# Reviewing a nanobody interface with the RayT transposase

A glutamate, the only acidic residue of the site, sits on a β-strand beside hydrophobic and histidine side chains in the target, the REP element-mobilizing transposase RayT from Algoriphagus. All structures and binding effects here are computed predictions, not measurements.

Target sequence: MPQSLAKVYLHIVFSTKNRISIIQDEVRPLAQAYFVQVGANLGSFTEEIFMMPDHIHWLCTLPRTITIADLVKNVKISSSIKYKELIHRDFEWQKGYGAFSVSQSKLETVKSISKTSWRIIKN

Starting nanobody: EVQLVESGGGLVQPGGSLRLSCVGSGRTFSILAMGWYRQAPGQEPEFLARISFSGKTNYADSVKGRFTISRDLAKSTVYLQMDYLKPEDTAVYYCNAIEADEDDDAWGQGTQVTVSS

The predicted pose of the binder on its target:
Amino acid sequence: MPQSLAKVYLHIVFSTKNRISIIQDEVRPLAQAYFVQVGANLGSFTEEIFMMPDHIHWLCTLPRTITIADLVKNVKISSSIKYKELIHRDFEWQKGYGAFSVSQSKLETVKSISKTSWRIIKN
Amino acid sequence: EVQLVESGGGLVQPGGSLRLSCVGSGRTFSILAMGWYRQAPGQEPEFLARISFSGKTNYADSVKGRFTISRDLAKSTVYLQMDYLKPEDTAVYYCNAIEADEDDDAWGQGTQVTVSS
């Protein structure tokens, strides 16, 4: 019998130190793959990810066993170490982050190829 | 909250092209996706195209091959390139944004596109 679980989806954003544009297009696929694996090792499943030259957008699940602050701290530490090798020796993340909840319906809309509910303009 | 402002609408002859722009301002880092809808008088709103923050695109069948959505993330701007326009494309075109922690989507005020001889 399946166990009913609460799912918590987050849109997490944070930037490179001083918003320096150092994440190049050529390295982005490898950098993103590493980040996704670090999240998975912490129990966070990645729904979507995109690394801009100077910041990251990460749509993921919050593990039931750690806080938002712990999740972000651990992914920053692990990725910063890797990105000093992969991207630039002076790579650092800026302190601070944004984390925003995302409803299941919005998640489905963002991910859908052909899903279908749309909202009528209010007012 | 995000504010959206459309531009680029106008009058164009059948077979012509227009490029619409939508500039977002305010809390743009919470945007999950941006897109375009249109509404002709007496009609229900019609979804046209959407682009997610990761660059994935989705198009309504009615405009595939003629309309192209694109973005400039540095400027928080999304574009709709409309080619081979037909009189049936005459409508008010609205920009839309889906935000992470908002119940309702953000909407622009609309820009008129008129395709007529």
């Amino acid at each position: 019998m399946p166990q009913s679980l609460a799912k918590v989806y987050l849109h997490i954003v944070f930037s490179t130190k001083n918003r320096i544009s150092i994440i190049q297009d050529e390295v982005r696929p490898l950098a993103q793959a590493y980040f996704v694996q670090v999240g998975a090792n912490l129990g966070s499943f990645t729904e979507e990810i995109f690394m801009m030259p100077d910041h990251i957008h990460w749509l993921c699940t919050l593990p039931r066993t750690i806080t938002i602050a712990d999740l972000v701290k651990n992914v920053k530490i692990s990725s910063s170490i890797k990105y000093k090798e992969l991207i630039h020796r002076d790579f650092e993340w800026q302190k601070g982050y944004g984390a925003f909840s995302v409803s299941q319906s919005k998640l489905e809309t963002v991910k859908s190829i052909s899903k279908t509910s749309w909202r009528i303009i209010k007012n | 909250e995000v504010q959206l402002v459309e531009s680029g609408g106008g009058l164009v002859q059948p077979g012509g092209s227009l490029r619409l722009s939508c500039v977002g301002s305010g809390r743009t880092f919470s945007i999950l996706a941006m897109g375009w809808y249109r509404q002709a008088p007496g009609q229900e709103p019609e979804f046209l195209a959407r682009i997610s923050f990761s660059g994935k695109t989705n198009y309504a069948d009615s405009v595939k091959g003629r309309f192209t959505i694109s973005r400039d993330l540095a400027k928080s701007t999304v574009y709709l390139q409309m080619d081979y326009l037909k009189p049936e494309d005459t409508a008010v075109y609205y920009c839309n944004a889906i935000e992470a922690d908002e119940d309702d989507d953000a909407w622009g005020q609309g820009t008129q596109v008129t395709v007529s001889s």

Numbering is sequential along each chain and follows no antibody scheme. Initially, the binder's CDR2 covers that glutamate, target E48, and its neighbors, while CDR1 and CDR3 lie against target H11, F100 and the helix bearing K106 and V110. Each variant builds on the working design, the best so far.

## 1. L32S

Applied to the starting nanobody, L32S is predicted to be highly detrimental to binding. In CDR1, L32 rests against target H11, V102 and V110. The serine variant cannot be placed reliably, plausibly because a small polar side chain leaves this largely nonpolar patch unfilled.

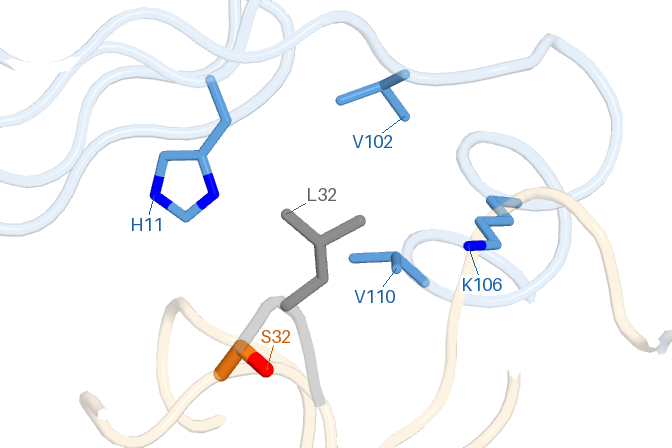
L32S overlaid on the earlier pose, with the old side chain gray, the new one orange, and target H11, V102, K106 and V110 blue. These views use one predicted model apiece and draw its polar contacts as dashes; a bond that most other predictions lack is treated as absent in the text.

## 2. D104L

Given D104L, the model expects essentially unaltered binding. Neither side chain at this CDR3 position holds a steady target contact, which may explain the indifference. Elsewhere, binder F53 gains target H11 and binder P45 loses target W118. The substitution is not kept.

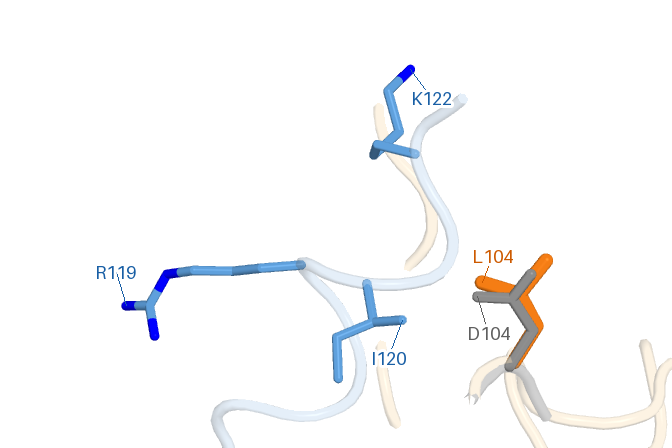
D104L with target R119, I120 and K122.

## 3. L32N

The L32N variant is predicted to bind far worse, and no dependable complex emerges. Asparagine is close to leucine in size but polar, which suggests that target H11, V102 and V110 need nonpolar surface from CDR1 as well as bulk.

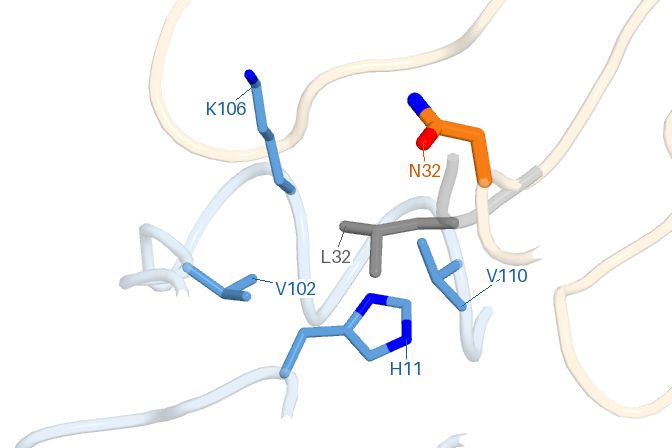
L32N overlaid on the earlier pose, with target H11, V102, K106 and V110.

## 4. F29L/L32V/S52Y/N58G

What F29L/L32V/S52Y/N58G does is sharply reduce predicted binding. In CDR1, it shrinks the side chains facing target F100 and V102. In CDR2, it adds a ring near target V110 and removes the side chain touching target I113. With the resulting pose uncertain, no single substitution can be blamed.

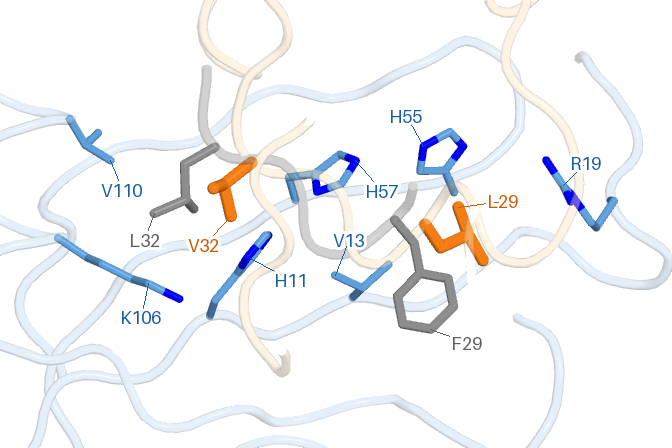
F29L and L32V with target H11, V13, H57, K106 and V110.

## 5. F53D

F53D is predicted to be severely detrimental. The CDR2 phenylalanine nestles among target E48, I49, F50, H57 and L59, whereas the variant finds no convincing placement. Aspartate probably both forfeits hydrophobic packing and repels target E48.

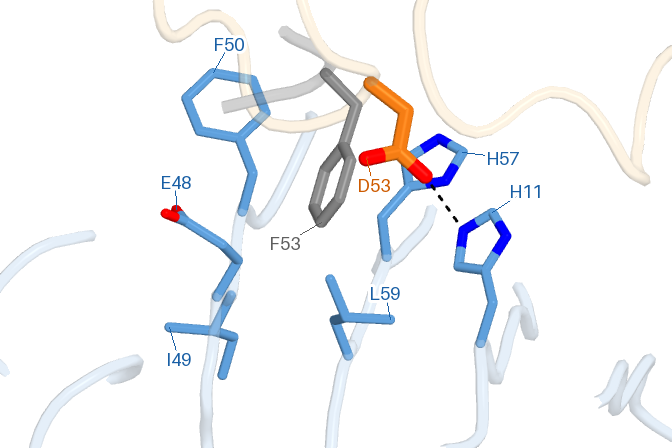
F53D with target E48, I49, F50, H57 and L59.

## 6. A33F/R50N/F53Y/I98F

Given A33F/R50N/F53Y/I98F, the model expects greatly diminished binding. Binder A33 and R50 graze the target helix, I98 leans on its K106 and T109, and F53 occupies the strand pocket. Larger aromatics might crowd these surfaces, but there is no trustworthy pose to confirm it.

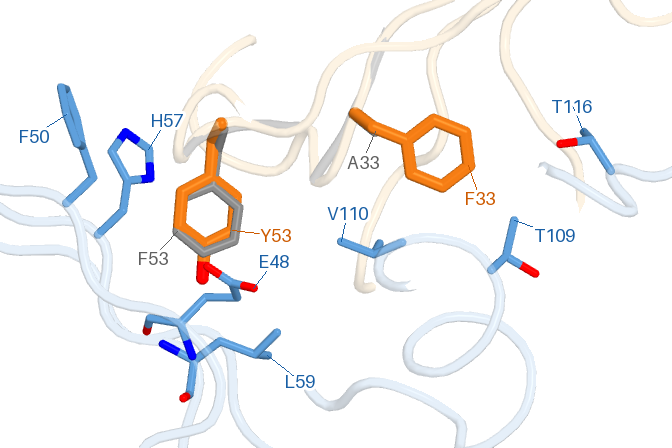
F53Y and A33F with target E48, F50, H57, L59, T109 and V110.

## 7. S52R

The S52R variant is predicted to bind better. Serine in CDR2 only brushes target V110, while arginine lies along target V110 and K111 and forms a salt bridge with E48. Its length and positive charge probably both help. Binder F29 also gains a backbone hydrogen bond to target H11, and binder R50 bonds to the backbone of target T109. This becomes the working design.

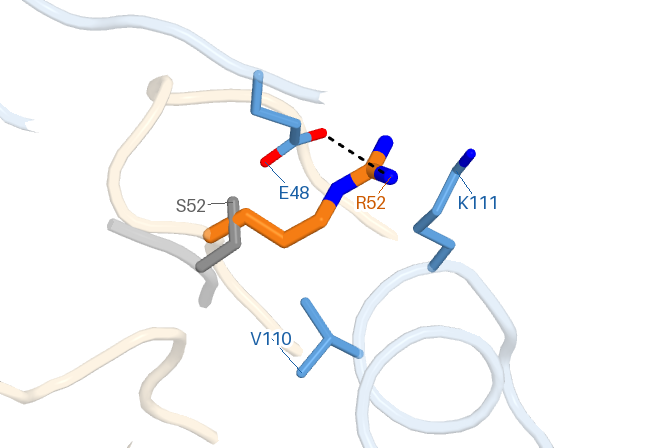
S52R with target E48, V110 and K111.

## 8. R52L/N58H/D101Y/D104F

The effect of R52L/N58H/D101Y/D104F is to reduce predicted binding. Binder L52 still touches target E48 and V110 but cannot form the salt bridge. Binder H58 adds target K111, Y101 retains target F100, and F104 makes no lasting contact. The lost charge pair is a plausible cause, though it is not isolated. R52 stays.

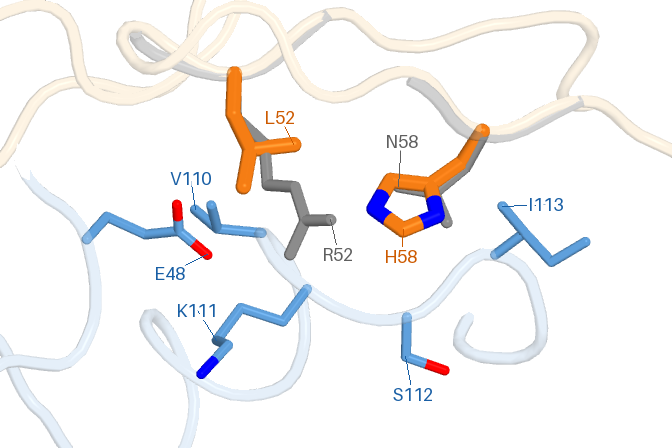
R52L and N58H with target E48, V110, K111 and I113.

## 9. F29Y/L32V/I98Y/D105N

Applied to the working design, F29Y/L32V/I98Y/D105N is predicted to be detrimental. In CDR1, Y29 loses the backbone hydrogen bond to target H11, and the shorter V32 gives up target V102, K106 and V110. In CDR3, Y98 trades target K106 for T109, and N105 remains peripheral. Thinner CDR1 packing may outweigh a new backbone bond between binder D101 and target S101.

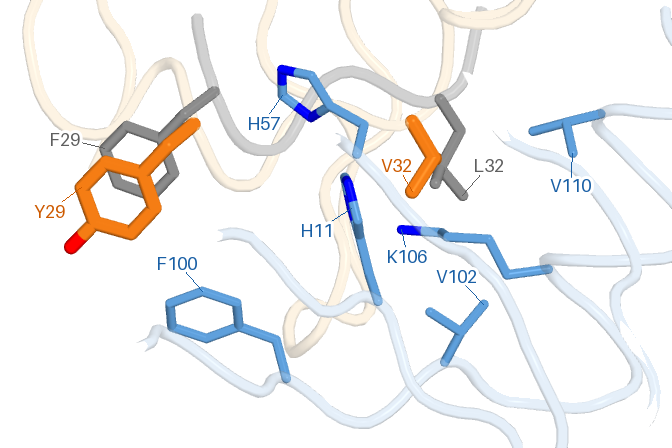
F29Y and L32V with target H11, F100, V102, K106 and V110.

## 10. F29D/S54D/E99D/D104V

Given F29D/S54D/E99D/D104V, much weaker binding is expected, and the model settles on no clear arrangement. Aspartate replaces both the binder ring against target F100 and the serine hydrogen-bonded to target E48, so lost packing and charge repulsion are possible causes. Binder E99 bonds to target K106 through backbone, making its replacement harder to judge.

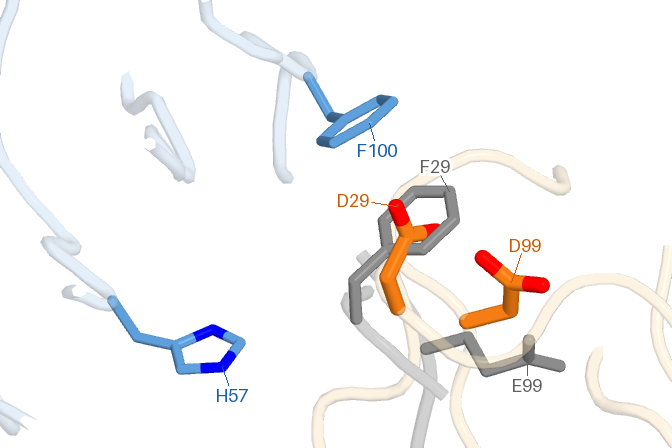
F29D and E99D with target H57 and F100.

## 11. R52L/F53W/Y59R/D105N

The R52L/F53W/Y59R/D105N variant binds far worse in the model, with no credible pose. Leucine cannot maintain the salt bridge to target E48, and tryptophan may fit the adjoining pocket poorly. Binder Y59 and D105 have only marginal contacts to lose, though their part cannot be separated.

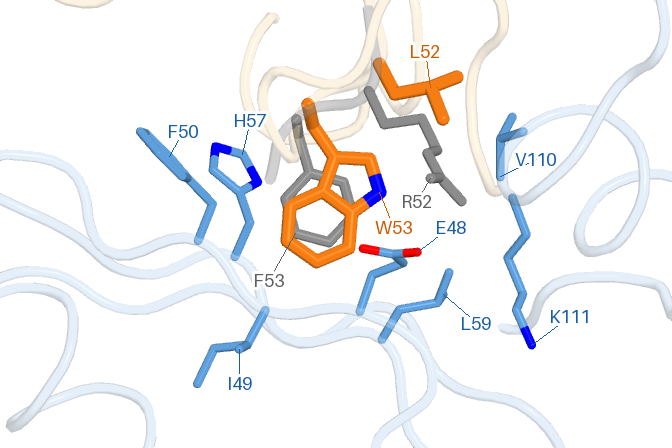
F53W and R52L with target E48, F50, H57, L59 and V110.

## 12. K56R

What K56R does is leave predicted binding about where it was. In the working design, this CDR2 lysine scarcely reaches target E48, whereas arginine forms a salt bridge. That may add little because binder R52 already pairs with the same carboxylate. K56 is retained.

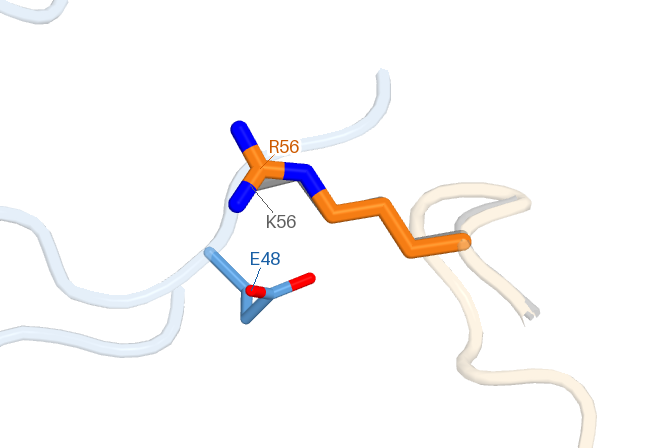
K56R with target E48.

## 13. F29I/A100S/E102Y/D105E

F29I/A100S/E102Y/D105E is predicted to be beneficial. In CDR3, S100 turns alanine's glancing contacts into a hydrogen bond with target H11 and packing against H11 and F100. In CDR1, I29 leaves those residues for target V13. Binder Y102 preserves the backbone bond to target K106, and E105 stays marginal. The serine hydroxyl suits a histidine partner and may contribute, but all four substitutions arrive together, and all are carried forward.

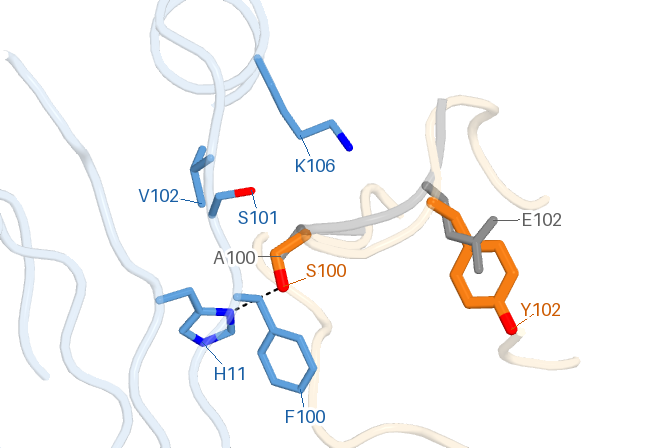
A100S and E102Y with target H11, F100, S101, V102 and K106.

## 14. R50G

Given R50G, the model expects diminished binding. The CDR2 arginine hydrogen-bonds to the backbone of target T109 and S112 and rests on V110, while glycine merely skims target I113. Losing this anchor likely explains the decline, and R50 stays.

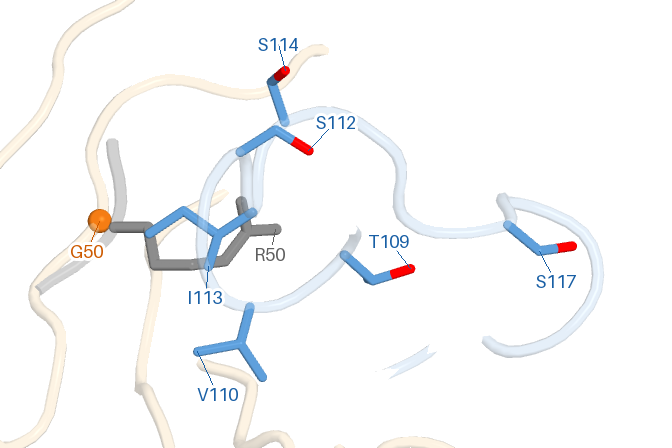
R50G with target T109, V110, S112 and I113.

## 15. A33L/R50T/F53L/S54L

The A33L/R50T/F53L/S54L variant is predicted to bind far worse, and its placement is unresolved. It adds bulk near target V110 while stripping CDR2 of the arginine that bonds to target backbone, the ring in the pocket and the hydroxyl at target E48. Any of these could matter.

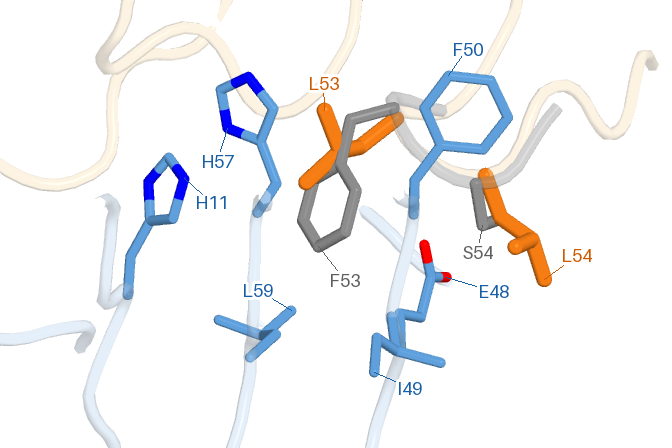
F53L and S54L with target E48, I49, F50, H57 and L59.

## 16. S30H/F53I/S100T/Y102R

The net effect of S30H/F53I/S100T/Y102R is to lower predicted binding. Binder H30 gains packing against target F100, while T100 and R102 preserve the hydrogen bonds to target H11 and K106, respectively. Binder I53, however, reaches only target H57, suggesting that a branched aliphatic side chain fills the pocket less well than phenylalanine. The set is not kept.

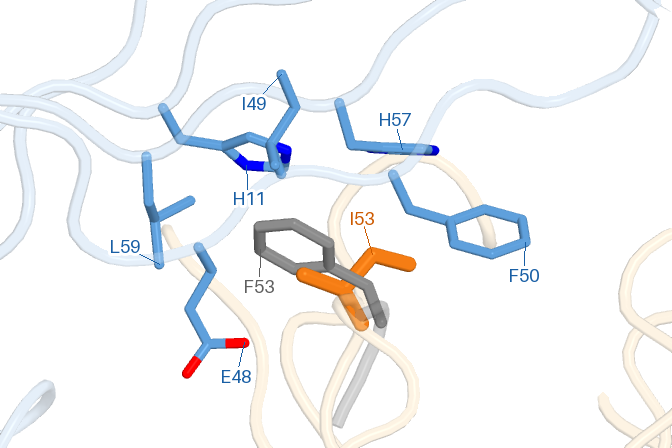
F53I with target E48, I49, F50, H57 and L59.

## What the target wants

The best design is design 13, which carries F29I/S52R/A100S/E102Y/D105E. It is predicted to bind far better than the start, with moderate confidence in the modelled interface.

Final sequence: EVQLVESGGGLVQPGGSLRLSCVGSGRTISILAMGWYRQAPGQEPEFLARIRFSGKTNYADSVKGRFTISRDLAKSTVYLQMDYLKPEDTAVYYCNAIESDYDDEAWGQGTQVTVSS

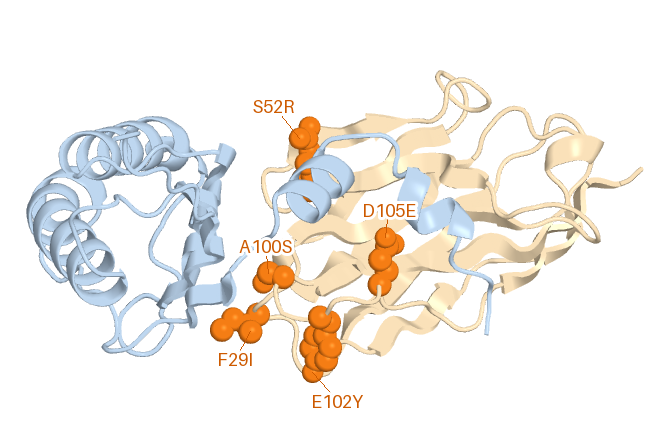
The final complex, with the target pale blue, the binder pale orange and side chains that differ from the start as orange spheres.

The predictions favor two hydrophobic anchors on the binder: leucine at 32 against target H11, V102 and V110, and phenylalanine at 53 among target I49, F50, H57 and L59. They also favor arginine at 52 to pair with target E48, and arginine at 50 to hydrogen-bond to the target backbone. Serine at binder 54 and 100 supplies further hydrogen bonds, and isoleucine at 29 meets target V13, though support for these comes only from combined substitutions.

The predictions argue against polar residues at binder 32, glycine at 50 and acidic residues facing target E48, and every design replacing binder F53 fares worse. Leucine at 104 or an extra salt bridge from 56 brings no clear predicted gain.